# Fitting a nanobody to a glyoxalase-like protein

A tyrosine sits on a strand of this target, offering a ring to pack against and a hydroxyl for hydrogen bonding. It belongs to a glyoxalase-like domain-containing protein from the Terrabacteria group, and the binder facing it is a nanobody. All structures and effects described here are a model's predictions, plausible but untested by experiment.

Target sequence: MATEIQISFDANDPPKLAGFWAQALGYVQQPPPPGFATWEEFAVKNNIPFDSVDDYAAIIDPDGRGPRFLFQRVPEGKTAKNRVHLDIRPGLDAVARLVSLGATRVREHNDQTGHWVVMLDPEGNEFCVS

Starting nanobody: EVQLVESGGGLVQPGGSLRLSCAASGRTFSIDIMGWYRQAPGKGRELVAGIKARTGKTGYADSVKGRFTISRDNAKNTLYLQMNSLRPEDTAVYYCAFFNLLFALLGSEDFSYWGQGTLVTVSS

Predicted starting complex, target first:
Amino acid sequence: MATEIQISFDANDPPKLAGFWAQALGYVQQPPPPGFATWEEFAVKNNIPFDSVDDYAAIIDPDGRGPRFLFQRVPEGKTAKNRVHLDIRPGLDAVARLVSLGATRVREHNDQTGHWVVMLDPEGNEFCVS
Amino acid sequence: EVQLVESGGGLVQPGGSLRLSCAASGRTFSIDIMGWYRQAPGKGRELVAGIKARTGKTGYADSVKGRFTISRDNAKNTLYLQMNSLRPEDTAVYYCAFFNLLFALLGSEDFSYWGQGTLVTVSS
């Protein structure tokens, strides 16, 4: 059996970045604990100070096949190119949709070695689409 | 396992001061938020003051702003509440609580830890 992985992002705005990736990947928000309909209800009922539930977000594959993505609030912004990035395969016709969701198109590569588009997510993390 | 023990409660006259302490024992998890809560007789438990572990950001209920100060001592693993200018309506059992919000997000019921409480009575 292969080792399971989780993908973790440092984020300045975890709920917003999680929302982008959920829509990009067909993932859904991790639901709150049993007994609560929303994370806001959870925070109110437990008297959590500072809207601090928004310091994290998680998204899951509704079919249970792909890894969980976790997003954790950090104060610092991105300062250099990522040395690890995701390659996602929704088809190249998804590029326009991803831009409408908040991604930025950087460049297209199309030659004998392959065809993909390099993009930035809303927080500037590089990823590839093919 | 984390255990929280409050101390410093007692009887005090109006206008007086008390300092509550919350000593944490145990380890092995990340705490995101620490807070002081109180519950007066016949009332629900309410947030009094909170502090974010990572940033030190503090927040206070309106009823205690300017009178109470939350602080911590990382070396002693201890949370404090300095209560000044106490009023009879501050009479309550005071609880400290520590939260691991990552555990809550990931579906663990073990996201919060609470002390047993310390009684503060403000009376002539």

The target's tyrosine is Tyr56, with numbering sequential along each chain rather than by an antibody scheme. Each design modifies the current lead, initially the starting nanobody, and is compared with it.

## G59I

What does G59I do in CDR2? The predicted effect is neutral. Glycine only grazes the target's Phe50, whereas isoleucine rests against it, but the added contact brings no clear benefit and is not kept.

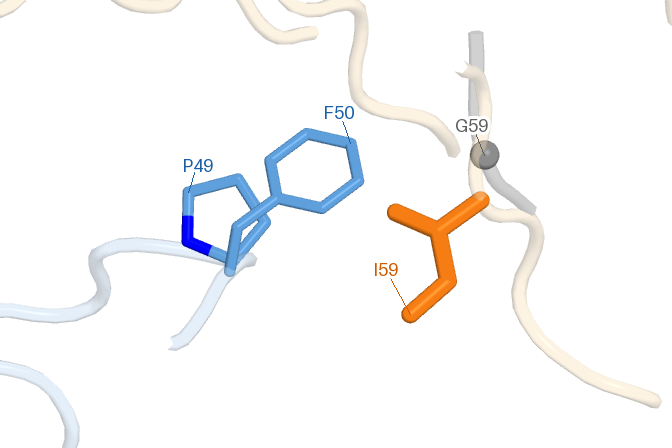
G59I beside target Pro49 and Phe50, with the old side chain gray, the new one orange and target residues blue. The close-ups each come from a single predicted structure, whose polar contacts are dashed; the text counts only contacts that most of the models share.

## A104D

How does A104D fare in CDR3? Its predicted effect is strongly negative. Alanine lies against the target's Phe42, and with aspartate the nanobody cannot be placed reliably. A carboxylate probably pays heavily for shedding water beside that nonpolar ring.

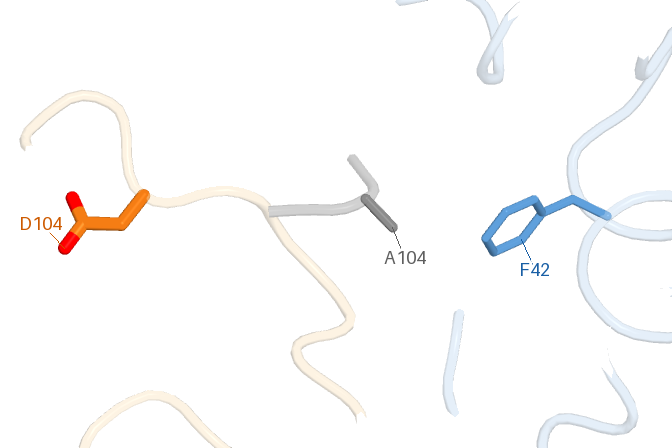
A104D laid onto the earlier design's pose, beside target Phe42.

## D32N+L105A

What happens when D32N in CDR1 joins L105A in CDR3? The pair has a large negative predicted effect. In the current lead, Asp32 touches and hydrogen-bonds to target Tyr56, while Leu105 nestles among target Trp39, Tyr56, Ala57 and Ala58. The variant has no dependable pose. Alanine may underfill that hydrophobic patch, but the lost charge could also matter.

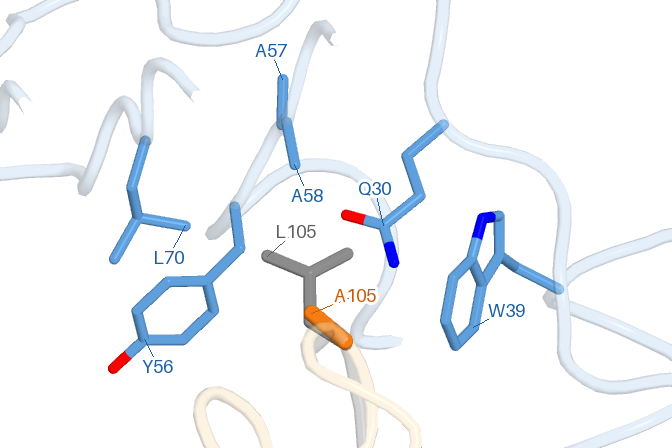
L105A among target Gln30, Trp39, Tyr56, Ala57, Ala58 and Leu70.

## K57V

Does K57V in CDR2 make a difference? The predicted effect is negligible. Lysine's long chain lies along target Phe50, which the shorter valine hardly reaches. That contact seems to contribute little, and the current lead stays.

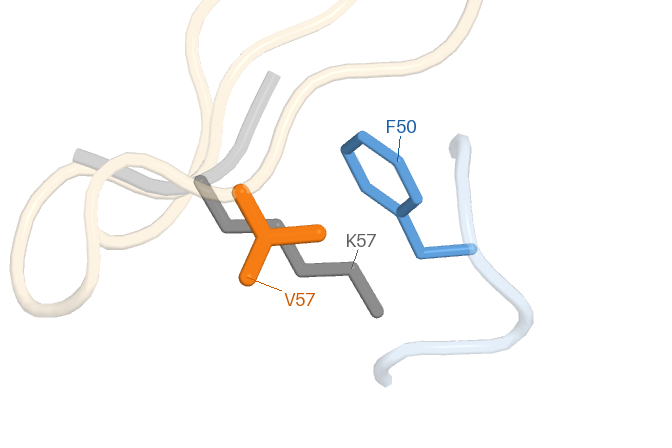
K57V next to target Phe50.

## K52F

What about K52F, also in CDR2? Here the prediction is sharply negative. Lysine both leans on target Phe50 and forms a salt bridge with target Asp55. Phenylalanine leaves the pose uncertain, plausibly because its rigid, uncharged ring cannot replace that charge pairing.

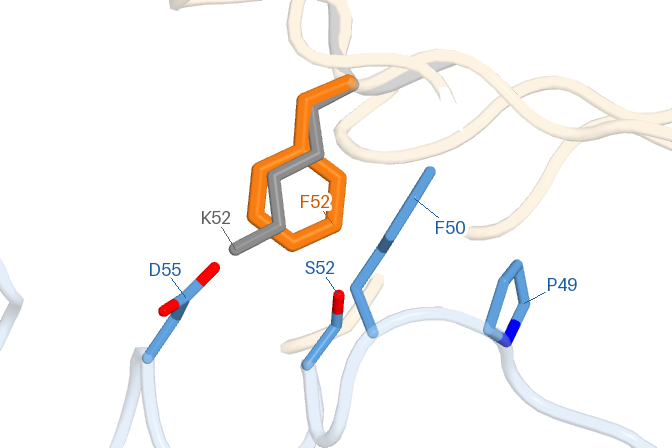
K52F laid onto the earlier design's pose, with target Pro49, Phe50, Ser52 and Asp55.

## I51Y+F99L

How do I51Y in CDR2 and F99L in CDR3 work together? Their predicted effect is neutral, and neither is kept. Binder position 51 only skims target Phe50 with either side chain. At position 99, leucine retains just a trace of phenylalanine's contact with target Ile48.

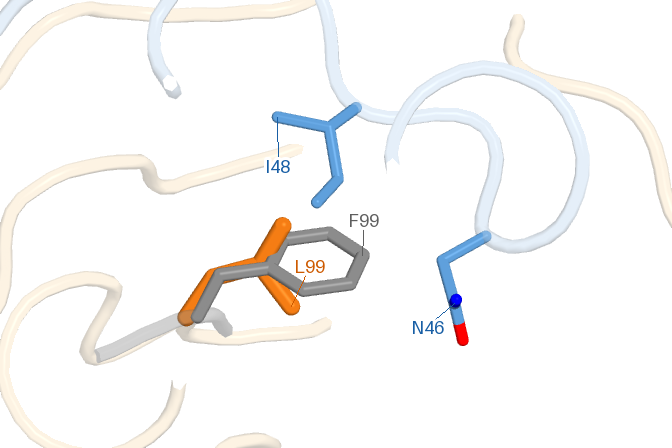
F99L near target Asn46 and Ile48.

## R54S+L101P

What follows from R54S in CDR2 with L101P in CDR3? The predicted effect is negative. Arginine's hydrogen bond to the backbone of target Arg73 disappears, and serine finds no lasting partner. Where leucine meets target Ile48, Ser52 and Tyr56, proline keeps only Tyr56. Binder Asp32 also loses its hold on that tyrosine. Proline may distort the loop, though neither change is tested alone.

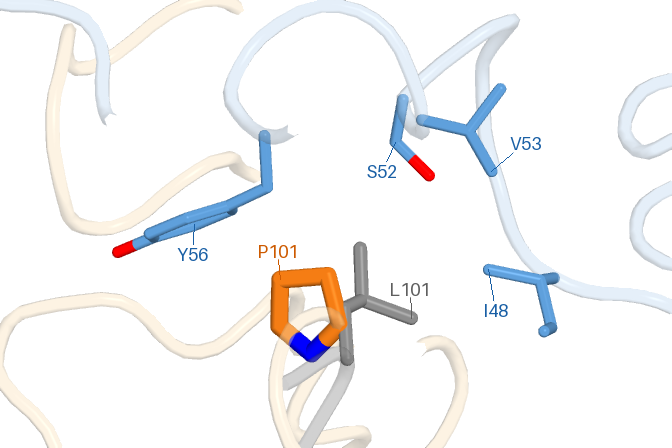
L101P with target Ile48, Ser52, Val53 and Tyr56.

## F99L

What does F99L do by itself? It comes out neutral in the prediction. Leucine merely brushes target Ile48 and Pro49, suggesting that phenylalanine's closer fit to Ile48 is dispensable. The starting nanobody remains the current lead.

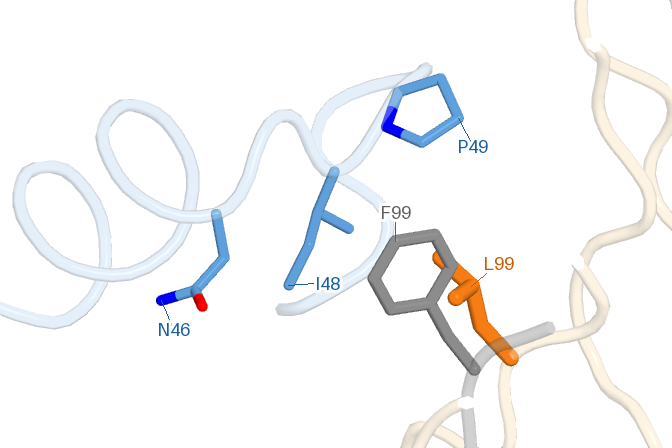
F99L beside target Asn46, Ile48 and Pro49.

## L102S

How does CDR3 respond to L102S? The predicted effect is negative. Leucine covers target Tyr56 and Leu70, while the serine variant settles into no trustworthy pose. A small polar side chain is probably a poor partner for these largely nonpolar surfaces.

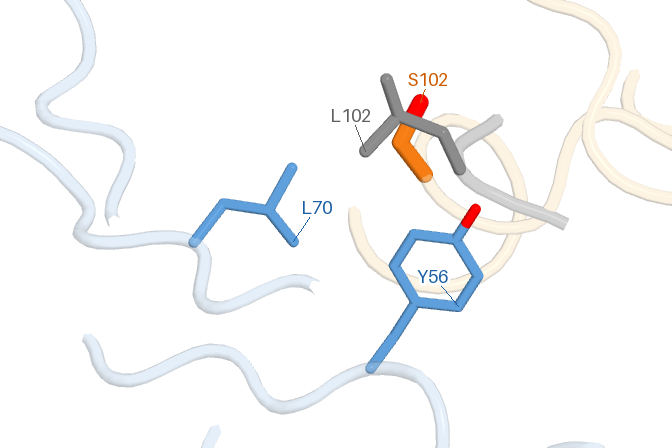
L102S beside target Tyr56 and Leu70.

## F111L

And F111L, further along CDR3? This change has a negative predicted effect. Leucine keeps phenylalanine's contacts with target Phe42 and Asn46 and adds Ile48. Elsewhere, binder Phe99 reaches target Asn47, and binder Leu105 gains a backbone hydrogen bond to target Gln30 but leaves Ala57 and Ala58. Losing the ring may alter how the loop sits.

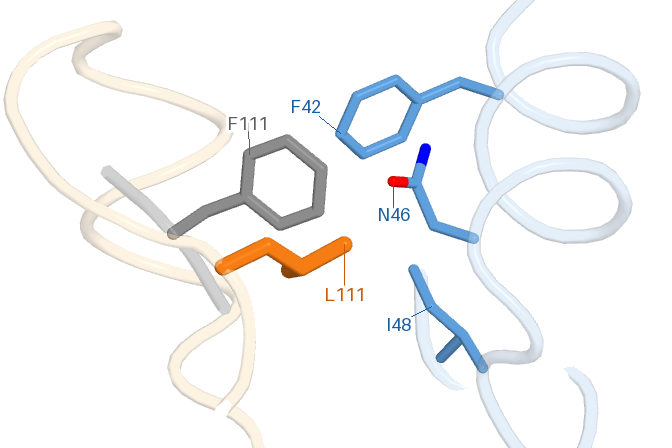
F111L with target Phe42, Asn46 and Ile48.

## G50K

What does G50K bring to CDR2? On balance, the predicted effect is neutral. Glycine scarcely meets target Pro49 and Phe50, whereas lysine presses on Pro49 and forms a salt bridge with target Asp51. Other binder residues gain contacts with target Asn47 and Ile48, but binder Lys52 loses target Phe50 and binder Leu101 loses target Ile48. Gains and losses may cancel, and glycine stays.

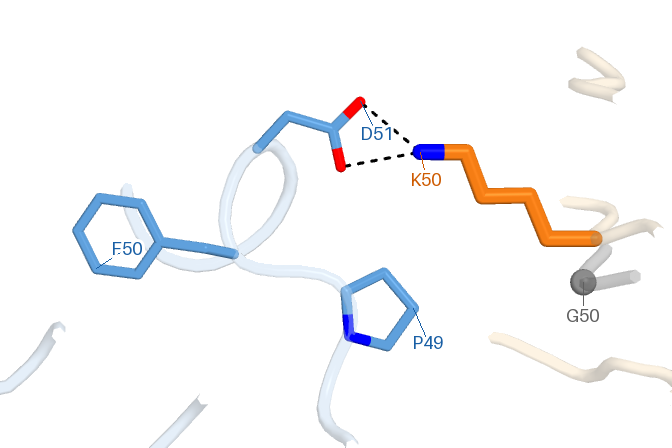
G50K beside target Pro49, Phe50 and Asp51.

## L105V

Where does L105V in CDR3 take the design? The predicted effect is positive, making this the current lead. Valine meets the same target residues as leucine: Trp39, Tyr56, Ala57 and Ala58. Meanwhile, binder Glu109 reaches target Pro34, and binder Phe111 reaches target Pro33. A shorter, branched side chain may still fill the patch while letting the loop settle closer.

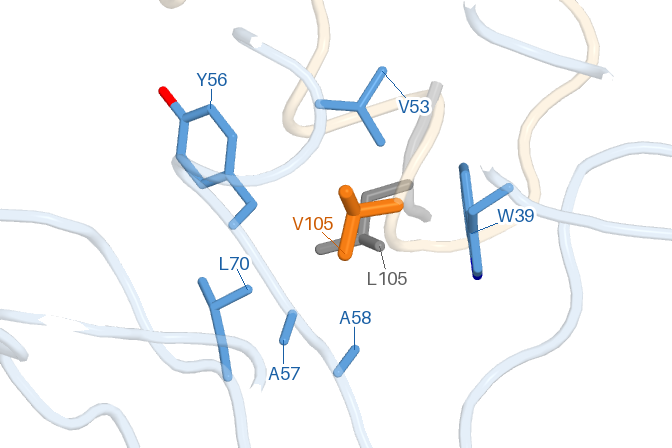
L105V among target Trp39, Val53, Tyr56, Ala57, Ala58 and Leu70.

## L101K

With that valine in place, what does L101K do in CDR3? Its predicted effect is negative. Lysine keeps target Tyr56 and hydrogen-bonds to target Gln72, but gives up leucine's contacts with Ile48 and Ser52. The nanobody shifts, bringing its Leu102 against target Trp39 and Phe42 and breaking a backbone hydrogen bond between its Arg45 and target Asn47. The new polar bond apparently cannot repay the lost hydrophobic fit.

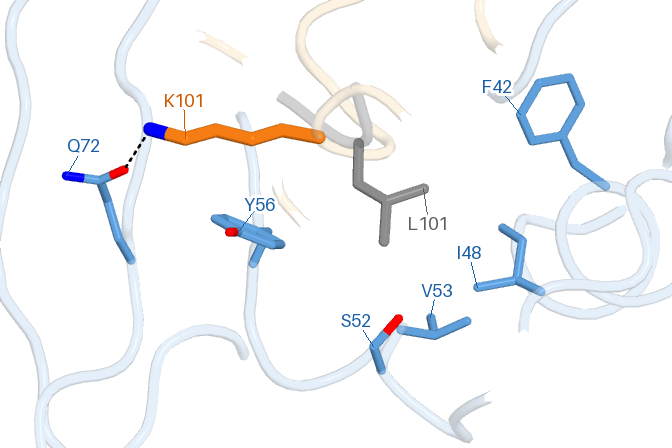
L101K with target Phe42, Ile48, Ser52, Val53, Tyr56 and Gln72.

## F29S+I33D

What comes of pairing F29S and I33D in CDR1? Together they have a positive predicted effect, and both join the current lead. Binder position 29 makes no consistent target contact before or after. At position 33, isoleucine touches target Pro49, Phe50 and Ser52, while aspartate keeps Pro49 and hydrogen-bonds to Ser52.

Binder Arg54 also gains a salt bridge to target Asp55, and binder Phe99 and Leu101 reach target Pro49 and Val53 respectively, although binder Arg45 loses its bond to target Asn47. Giving the target's serine a polar partner is a plausible explanation, but neither change can be credited alone.

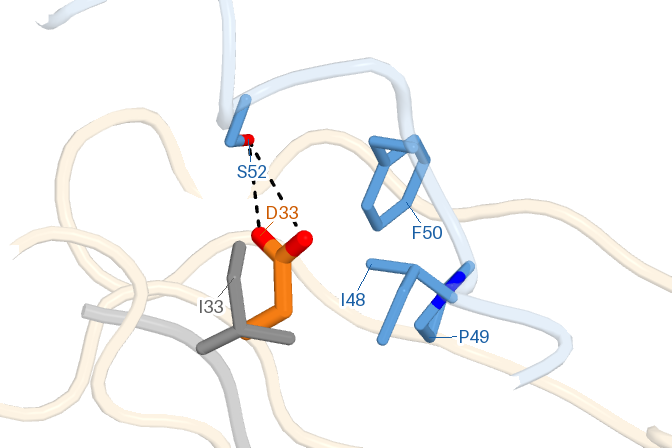
I33D beside target Ile48, Pro49, Phe50 and Ser52.

## F111W

How does F111W play out in CDR3? The prediction is positive, and the change is carried forward. Phenylalanine in the current lead touches target Pro33, Phe36, Phe42 and Asn46, and tryptophan trades Pro33 and Phe36 for Ile48. Binder Lys52 gains a hydrogen bond to target Ser52, while binder Glu109 leaves target Pro34. Leucine reaches the same partners as tryptophan in the earlier F111L design, so the broad aromatic surface is probably what helps.

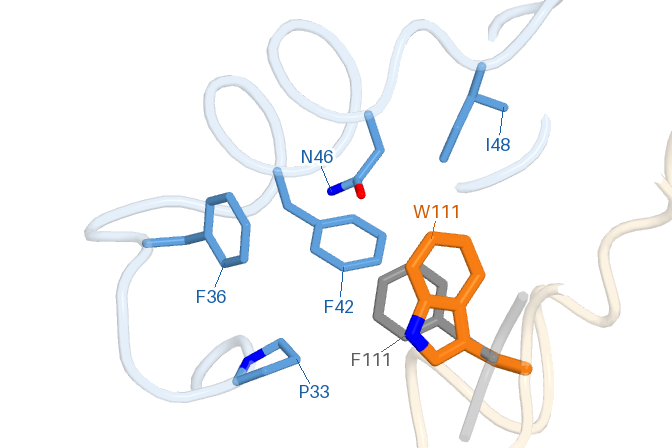
F111W with target Pro33, Phe36, Phe42, Asn46 and Ile48.

## L102W

What does L102W do in the same loop? The predicted effect is strongly negative. Tryptophan touches target Tyr56 and Leu70 just as leucine does, while binder Leu106 moves from target Arg68 to Leu70. Crowding is possible, but the contacts do not explain so large a drop.

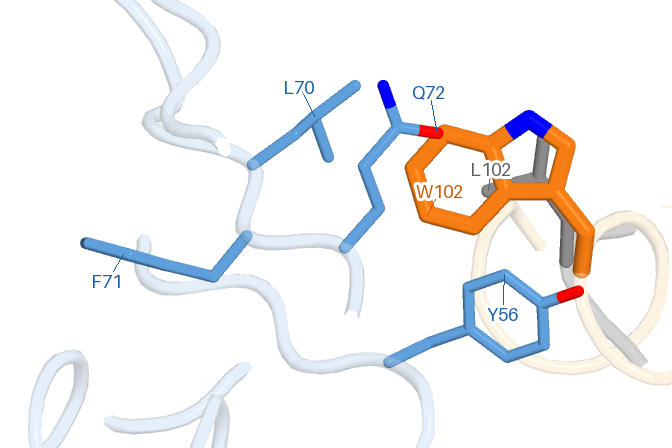
L102W beside target Tyr56, Leu70, Phe71 and Gln72.

## L102R+A104G

How do L102R and A104G combine in CDR3? They have a large negative predicted effect. Leucine's fit against target Tyr56 and Leu70, and alanine's against target Phe42, give way to an unresolved pose. Arginine brings charge to a nonpolar patch, while glycine removes a methyl group and adds flexibility. Either could be responsible.

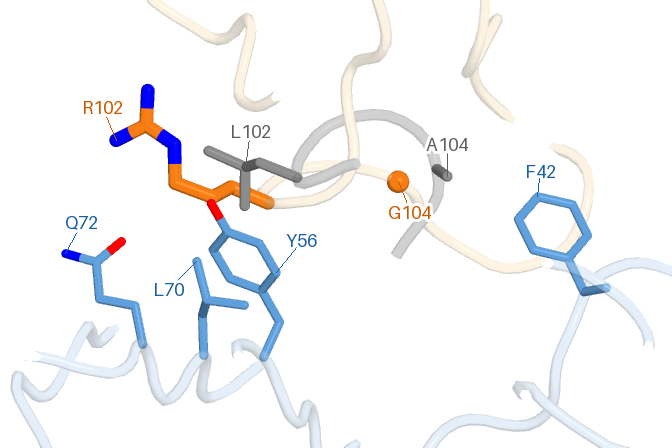
L102R+A104G with target Phe42, Tyr56, Leu70 and Gln72.

## The resulting nanobody

The best design overall is F29S+I33D+L105V+F111W. Its predicted effect relative to the start is strongly positive, and its interface is modelled with confidence.

Final sequence: EVQLVESGGGLVQPGGSLRLSCAASGRTSSIDDMGWYRQAPGKGRELVAGIKARTGKTGYADSVKGRFTISRDNAKNTLYLQMNSLRPEDTAVYYCAFFNLLFAVLGSEDWSYWGQGTLVTVSS

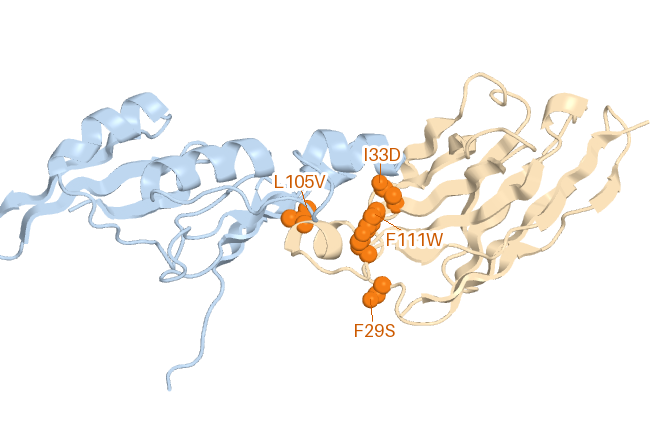
The final complex, with the target pale blue, the nanobody pale orange and side chains that differ from the start as orange spheres.

## What this target wants

The predictions favor a hydrophobic CDR3 with closely matched side-chain sizes. Binder Leu101, Leu102 and Val105 gather around target Tyr56, while a small Ala104 and a broad, aromatic Trp111 cover target Phe42.

Around that core, they favor polar partners: binder Asp32 for target Tyr56, binder Lys52 for target Asp55 and Ser52, and binder Asp33, tested only alongside F29S, for target Ser52. Binder positions 50, 51, 57, 59 and 99 appear tolerant of the changes tried.

The predictions argue against lysine at binder position 101, aspartate at 104, serine or tryptophan at 102, leucine at 111 and phenylalanine at 52. Proline at 101, arginine at 102, glycine at 104 and alanine at 105 are also suspect, though each appears only in a pair.